Target, a heavy metal translocating P-type ATPase from Gloeothece (possibly a single domain): MEYDVVHQVPGRVRYRIPQLAHDPELVENLQFLLGREEYVTEVRIKPFASSLVVSYQTESLSAEKVQTQLENLFKIADLVFPKEVQKKP

Starting nanobody, numbered sequentially rather than by an antibody scheme: QVQLQESGGGLVQAGGSLRLSCAASGSITDDNLVGWYRQAPGKQREFVAISYQDLLVYAGSVKGRFTISRDNAKNTVYLQMNSLEPEDTAVYYCNVLLGRTDYWGQGTQVTVSA

Structure prediction before any mutation:
């Protein structure tokens, strides 16, 4: 899954994820996975803008550790995505 | 920094079972994403199973037949494979994500005969 950090400040990061615009299962997987993390306080996805914004607590985790954990969740969210649609001739 | 060694592969008849093990040379915890992947000849490596914290995730083709588990005290990850089919024939790789670094084993061959 391709993603870029577009903007970040303490407690908030915005990702550009082009796959969001055409993959509603990825949107659902990200909402589920991020919603269960205690350090995450808000999730905003605008699929057609390829935008994911995550707000998070800054008390217990550094921004680097939060980004590492978010990237783990991105890997999981992408792996459950059915890639058979992308393999058509 | 971390070395992974898979074992437990081999030749088995369709309908049989195998249990794969992956021994890690370093400490692993529930905060480390661990998983099994496989690669058949001429195909891309594909996801099989992942364990992360309290999440267990399986590829659709193996769900209900394969079970990933881990023993953090022994730094070992397992894959129990039941009801094996010829389409499961592949080299199986263990994967551990420590920080941002993926560690891979050398792979273990699983061959399922009709």
């Amino acid at each position: 899954m391709e993603y870029d950090v577009v903007h970040q400040v303490p407690g908030r990061v915005r990702y550009r994820i082009p796959q969001l615009a055409h993959d509603p299962e990825l949107v659902e997987n990200l909402q589920f996975l991020l919603g269960r993390e205690e350090y995450v306080t808000e999730v905003r996805i605008k699929p057609f803008a390829s935008s994911l914004v995550v707000s998070y607590q800054t008390e217990s985790l550094s921004a680097e550790k939060v980004q590492t954990q978010l990237e783990n969740l991105f890997k999981i969210a992408d792996l459950v995505f059915p890639k058979e649609v992308q393999k058509k001739p | 920094q971390v070395q992974l060694q898979e074992s437990g592969g081999g030749l088995v008849q369709a309908g049989g079972s195998l249990r794969l093990s992956c021994a890690a040379s370093g400490s692993i915890t529930d905060d480390n994403l661990v998983g099994w992947y496989r690669q058949a000849p001429g195909k891309q490596r594909e996801f099989v199973a992942i364990s992360y914290q309290d999440l267990l995730v399986y590829a659709g083709s193996v769900k209900g037949r394969f079970t990933i588990s881990r023993d953090n005290a022994k730094n070992t990850v397992y894959l129990q494979m039941n009801s094996l089919e010829p389409e499961d024939t592949a080299v199986y790789y263990c994967n551990v994500l420590l920080g941002r670094t993926d560690y891979w084993g050398q792979g273990t061959q699983v061959t399922v005969s009709a």

All structures and binding effects here are computed, not measured.

## Variant 1, in CDR3

Q: Does the binder change Leu97→Val raise, lower or preserve predicted binding relative to the starting design, the initial baseline?

A: It raises it. Leu97 only grazes the target's Asn72, and the shorter valine grazes Asn72 and Lys75, while binder Asn95 loses its hydrogen bond to Lys75. These contacts do not explain the gain. This variant becomes the baseline.

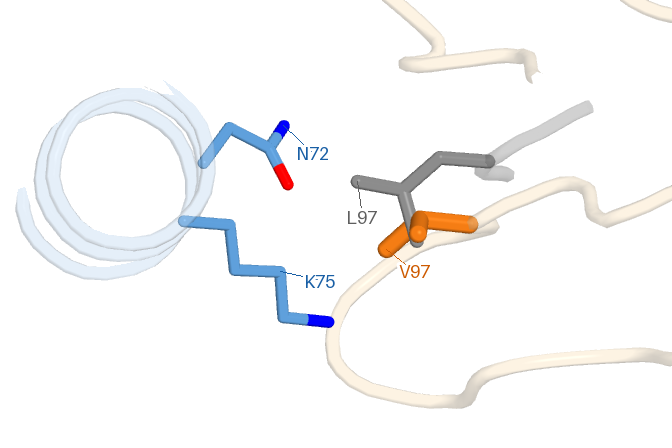
Leu97→Val near Asn72 and Lys75, with the old side chain gray, the new one orange and target residues blue. The close-ups each come from a single predicted structure, whose polar contacts are dashed; only those that persist from model to model count as bonds in the text.

## Variant 2, in CDR2

Q: Is the Ile50→Tyr, Ser51→Gln variant a poorer predicted binder than the baseline?

A: Yes, far poorer. Ile50 packs against the target's Ile76 and Leu79, but tyrosine keeps only Leu79. Position 51 skims target Lys88 either way. The binder shifts, and its Tyr52 leaves target Asn72. The ring may be too bulky here, though glutamine could also contribute.

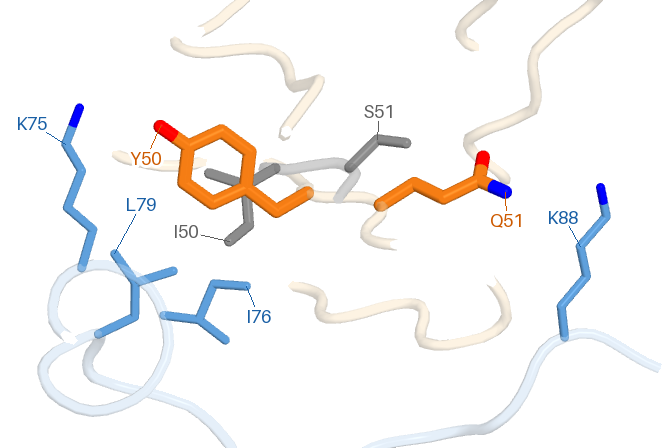
Ile50→Tyr and Ser51→Gln with target Lys75, Ile76, Leu79 and Lys88.

## Variant 3, in CDR2 and CDR3

Q: I'm considering ordering the Val57→Ile, Val97→Leu variant. Is it predicted to bind better or worse?

A: Worse. Ile57 adds target Val85 to valine's contact with Phe81, and Leu97 settles against target Asn72 and Lys75. However, binder Leu33 loses target Asn72, and binder Ile50 loses Ile76. Since valine beats leucine in variant 1, position 97 plausibly accounts for some of the drop.

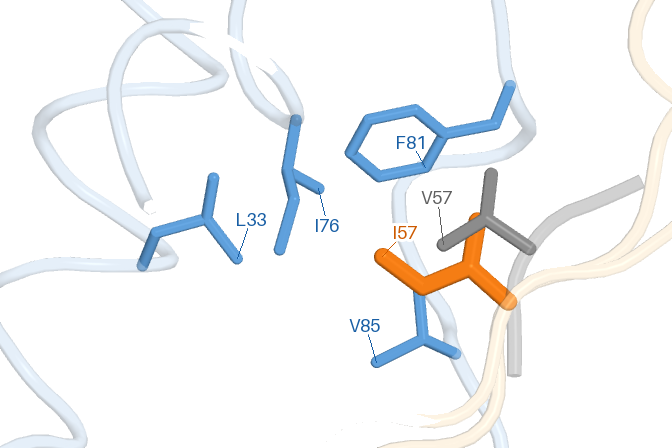
Val57→Ile beside target Ile76, Phe81 and Val85.

## Variant 4, in CDR2 and CDR3

Q: What is the expected outcome of Asp54→Tyr with Asp102→Lys?

A: Probably much weaker binding, with no reliable docked arrangement. In the baseline, Asp54 forms a salt bridge with target Arg36 and a backbone hydrogen bond with Lys88, while Asp102 pairs with target Lys75. Both acids disappear, and Lys102 may repel Lys75, but the effects cannot be separated.

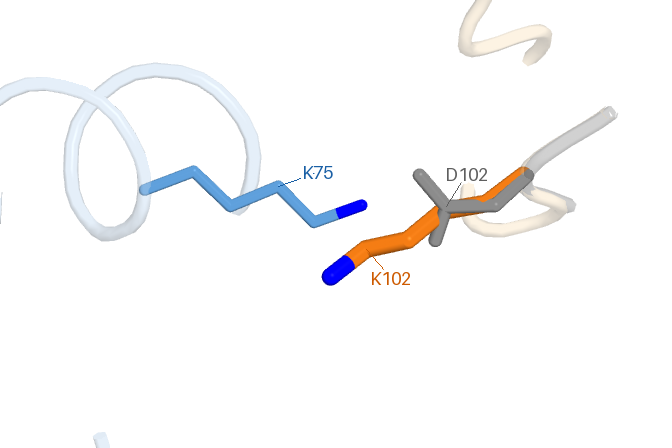
Asp102→Lys near target Lys75, overlaid on the baseline's pose.

## Variant 5, in CDR2

Q: Could you please tell me whether the Gln53→Arg, Val57→Leu variant gains or loses predicted affinity?

A: It gains. Gln53 has a backbone hydrogen bond to target Lys88, whereas the long, positive arginine forms a salt bridge with Glu37 and a hydrogen bond to Gln69. Leu57 keeps target Phe81 and also reaches Val85. Either change could help, and both enter the baseline.

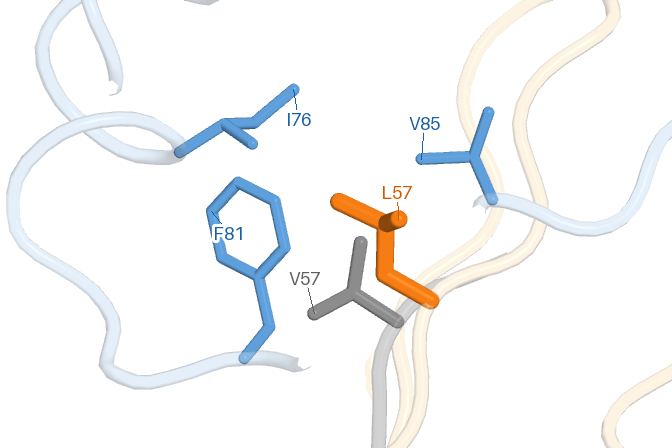
Val57→Leu beside target Ile76, Phe81 and Val85.

## Variant 6, in CDR3

Q: Does Asp102→Asn raise, lower or preserve predicted binding?

A: It lowers it. The salt bridge with target Lys75 fades to a glancing contact. Asparagine is about the size of aspartate but neutral, which suggests that negative charge matters here.

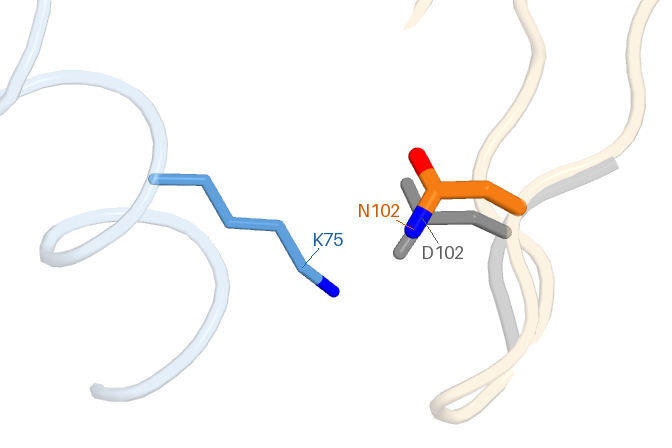
Asp102→Asn beside target Lys75.

## Variant 7, in CDR3

Q: Is the Gly99→Leu, Arg100→Trp variant a poorer predicted binder than the baseline?

A: Yes, it is poorer. Gly99 brushes target Thr68, while leucine finds no lasting partner. Trp100 rests against Thr68 but gives up arginine's salt bridge with target Glu71. Losing that charge pair, or glycine's flexibility, may be the cost.

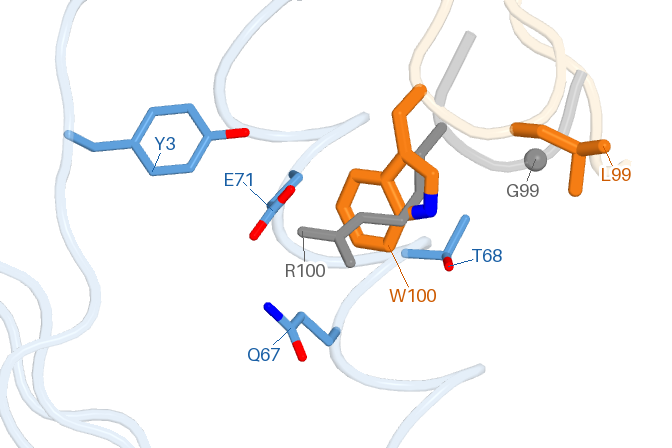
Gly99→Leu and Arg100→Trp near target Gln67, Thr68 and Glu71.

## Variant 8, in CDR2

Q: Before I order the Ile50→Leu, Leu57→Tyr variant, is it predicted to bind better or worse?

A: Much worse. Leu50 keeps the target's Ile76 and Leu79, and Tyr57 adds Ile76 to Phe81 and Val85. Binder Asp54 gains a backbone hydrogen bond with target Lys88, while binder Leu33 loses Lys75. The contacts do not explain so large a drop.

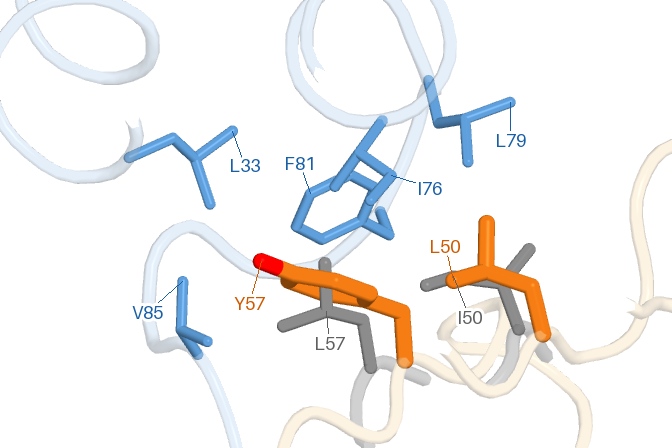
Ile50→Leu and Leu57→Tyr near target Ile76, Leu79, Phe81 and Val85.

## Variant 9, in CDR2

Q: What is the expected outcome of Tyr52→Leu with Leu56→Ile?

A: Probably improved binding. Tyr52 lies against target Asn72, Leu73 and Ile76, whereas leucine keeps only Ile76. Position 56 loses its packing with target Lys88 and its backbone hydrogen bond with Gln86. Binder Asp31, however, gains a backbone hydrogen bond to target Gln69, so a smaller residue at 52 may let CDR1 settle closer. Both changes join the baseline.

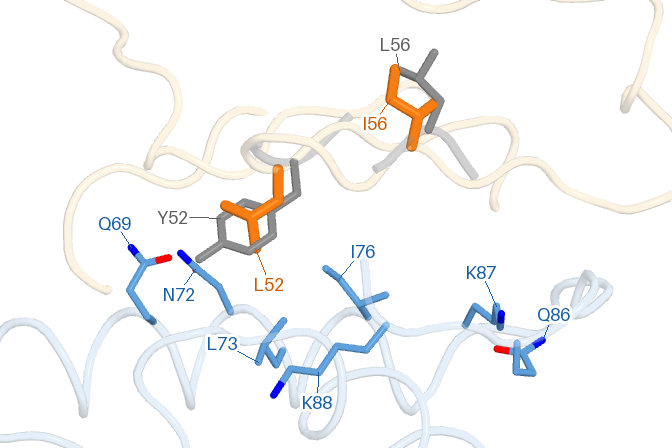
Tyr52→Leu and Leu56→Ile near target Asn72, Leu73, Ile76, Gln86 and Lys88.

## Variant 10, in CDR3

Q: Would you kindly say whether Val97→Glu gains or loses predicted affinity?

A: It loses affinity. Glutamate preserves valine's packing against target Lys75 and adds a salt bridge, but binder Arg100 stops packing against Glu71. Binder Asp102 already pairs with Lys75, so another acid may not repay the cost of shedding its water.

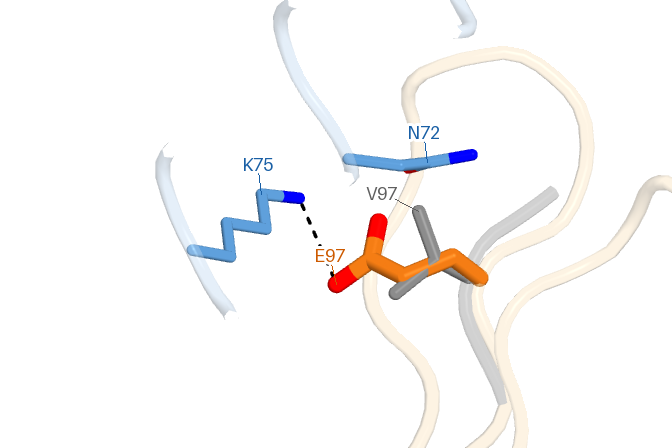
Val97→Glu beside target Asn72 and Lys75.

## Variant 11, in CDR2

Q: Do Leu55→Tyr and Tyr58→Arg together raise, lower or preserve predicted binding?

A: They lower it sharply. Leu55 nestles against the target's Leu33, Arg36 and Ile76. Tyrosine trades Ile76 for Val85 and hydrogen-bonds to Glu37. Position 58 moves from skimming target Phe81 and Pro82 to skimming Gln86.

Binder residues 52, 56 and 57 gain contacts, but the binder-to-target links Asp31–Gln69, Asp54–Arg36 and Lys63–Glu84 break. The larger ring may force this rearrangement, although Arg58 could share responsibility.

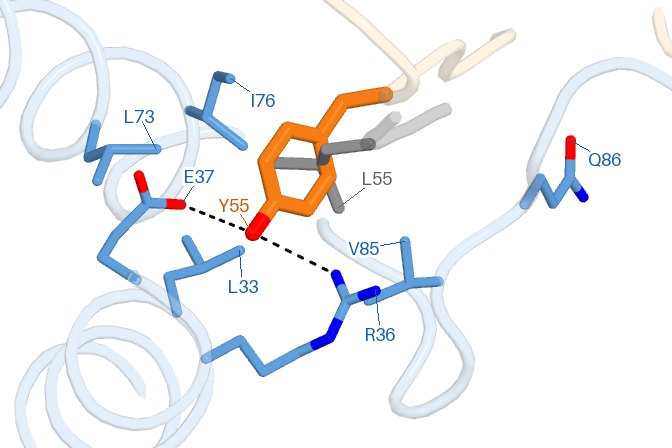
Leu55→Tyr among target Leu33, Arg36, Glu37, Ile76 and Val85.

## Variant 12, in CDR2

Q: Is the Leu52→Gln, Asp54→Thr variant a poorer predicted binder than the baseline?

A: Yes, by a wide margin. Gln52 leaves target Ile76 to hydrogen-bond with Gln69 and lie against Asn72. Thr54 merely brushes target Arg36, which aspartate holds in a salt bridge. The new polar contact may be a poor substitute for hydrophobic packing, though neither change is tested alone.

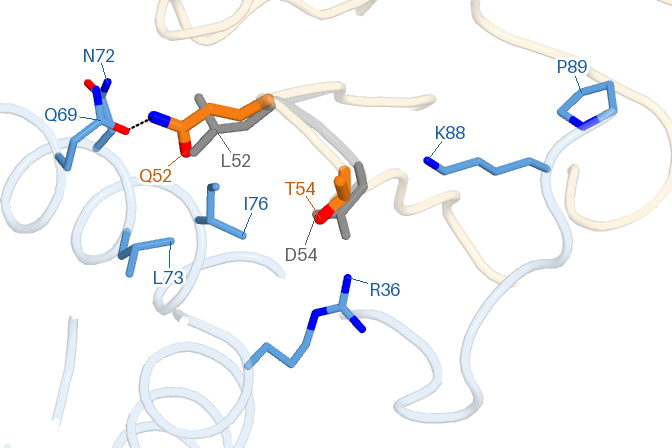
Leu52→Gln and Asp54→Thr near target Arg36, Gln69, Asn72 and Ile76.

## Variant 13, in CDR2

Q: I might order the Leu52→Pro variant. Is it predicted to bind better or worse?

A: Far worse, and no dependable complex emerges. Leucine packs against target Ile76. Proline has less reach, restricts the backbone and lacks an amide hydrogen, so it may distort CDR2 as well as remove that contact.

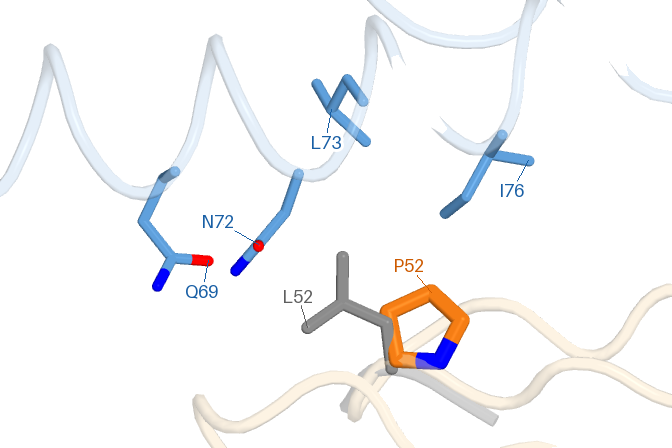
Leu52→Pro near target Asn72, Leu73 and Ile76, overlaid on the baseline's pose.

## Variant 14, in CDR2

Q: What is the expected outcome of Arg53→Gln with Leu57→Val?

A: Probably diminished binding. Gln53 loses arginine's salt bridge with target Glu37 and only grazes Gln69, its former hydrogen-bond partner. The shorter Val57 lets go of target Phe81. This reversal of variant 5 supports the pair without showing which matters more.

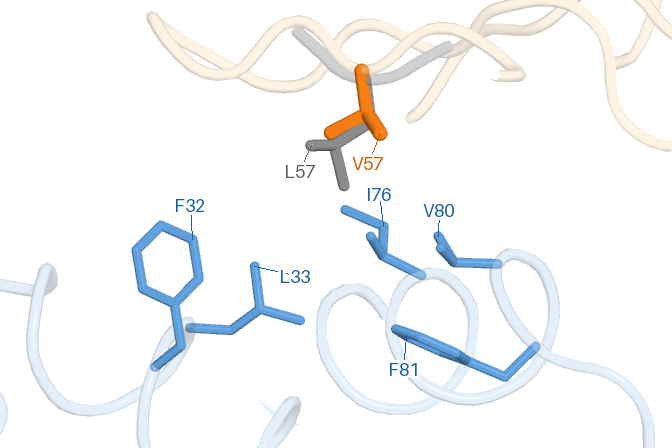
Leu57→Val near target Ile76, Val80 and Phe81.

## Variant 15, in CDR2 and CDR3

Q: Could you tell me whether the Asp54→Gly, Asp102→Glu variant gains or loses predicted affinity?

A: Neither; it is about the same, and the baseline stands. The salt bridges to target Arg36 and Lys75 vanish, with Gly54 making no steady contact and Glu102 just brushing Lys75. Binder Arg53 also loses its hydrogen bond to Gln69, and Arg100 its packing against Glu71. The contacts do not explain this tolerance, though Glu102, unlike asparagine, retains a negative charge.

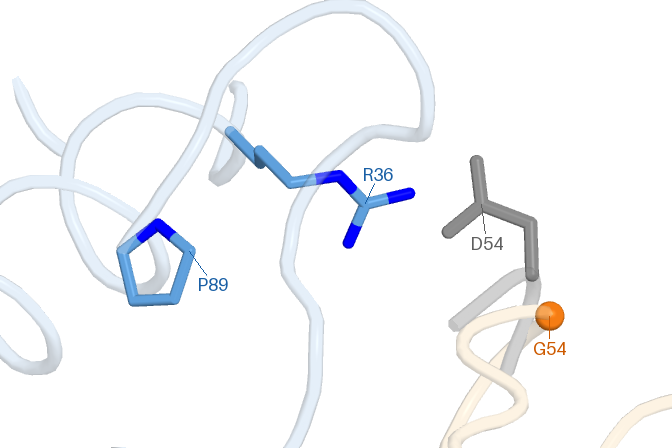
Asp54→Gly near target Arg36 and Pro89.

## Variant 16, in CDR2 and CDR3

Q: Do Leu55→Ala and Gly99→His together raise, lower or preserve predicted binding?

A: They lower it greatly, leaving no trustworthy pose. Alanine is probably too short to replace leucine against the target's Leu33, Arg36 and Ile76. Histidine may also strain CDR3 where glycine brushes target Thr68.

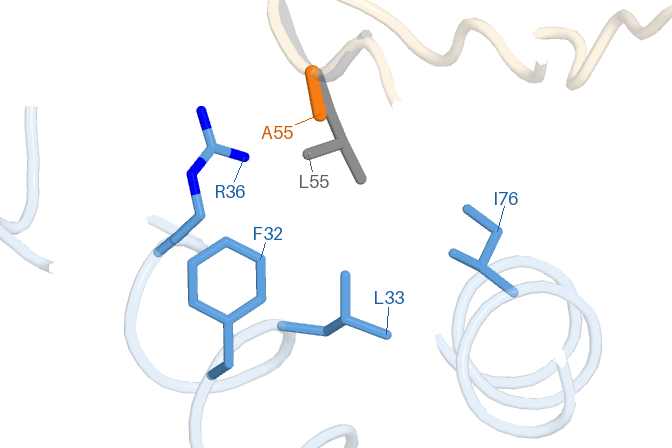
Leu55→Ala near target Leu33, Arg36 and Ile76, overlaid on the baseline's pose.

## What the target wants

The best design is variant 9, which carries Tyr52→Leu, Gln53→Arg, Leu56→Ile, Val57→Leu and Leu97→Val. It is predicted to bind far better than the start, with a confidently modelled interface.

Final sequence: QVQLQESGGGLVQAGGSLRLSCAASGSITDDNLVGWYRQAPGKQREFVAISLRDLILYAGSVKGRFTISRDNAKNTVYLQMNSLEPEDTAVYYCNVVLGRTDYWGQGTQVTVSA

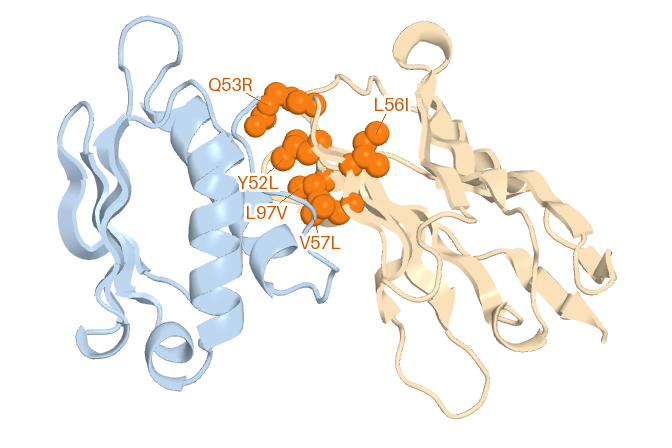
The final complex, with the target pale blue, the binder pale orange and changed side chains as orange spheres.

The predictions favor medium-sized aliphatic side chains at the center. Binder Leu33, Ile50, Leu52 and Leu55 gather on the target's helical Ile76, while binder Phe47 and Leu57 cover its loop residues Leu79 and Phe81. Against target Lys75, position 97 does better with valine than with leucine or glutamate.

Around this core, they favor complementary charges: binder Arg53 and Arg100 meet target Glu37 and Glu71, and an acid at 102 faces Lys75. Binder Asp31 and Lys63 pair with target Lys65 and Glu84 but are untested. The Asp54 bridge to target Arg36 appears dispensable, at least with Gly54 and Glu102 together.

The predictions argue against Pro52, Asn102 and Glu97, each tested alone. Evidence from paired changes also cautions against tyrosine at 50, 55 or 57, alanine at 55, glutamine at 52, lysine at 102 and bulk in place of Gly99. Added contacts alone do not ensure better predicted binding.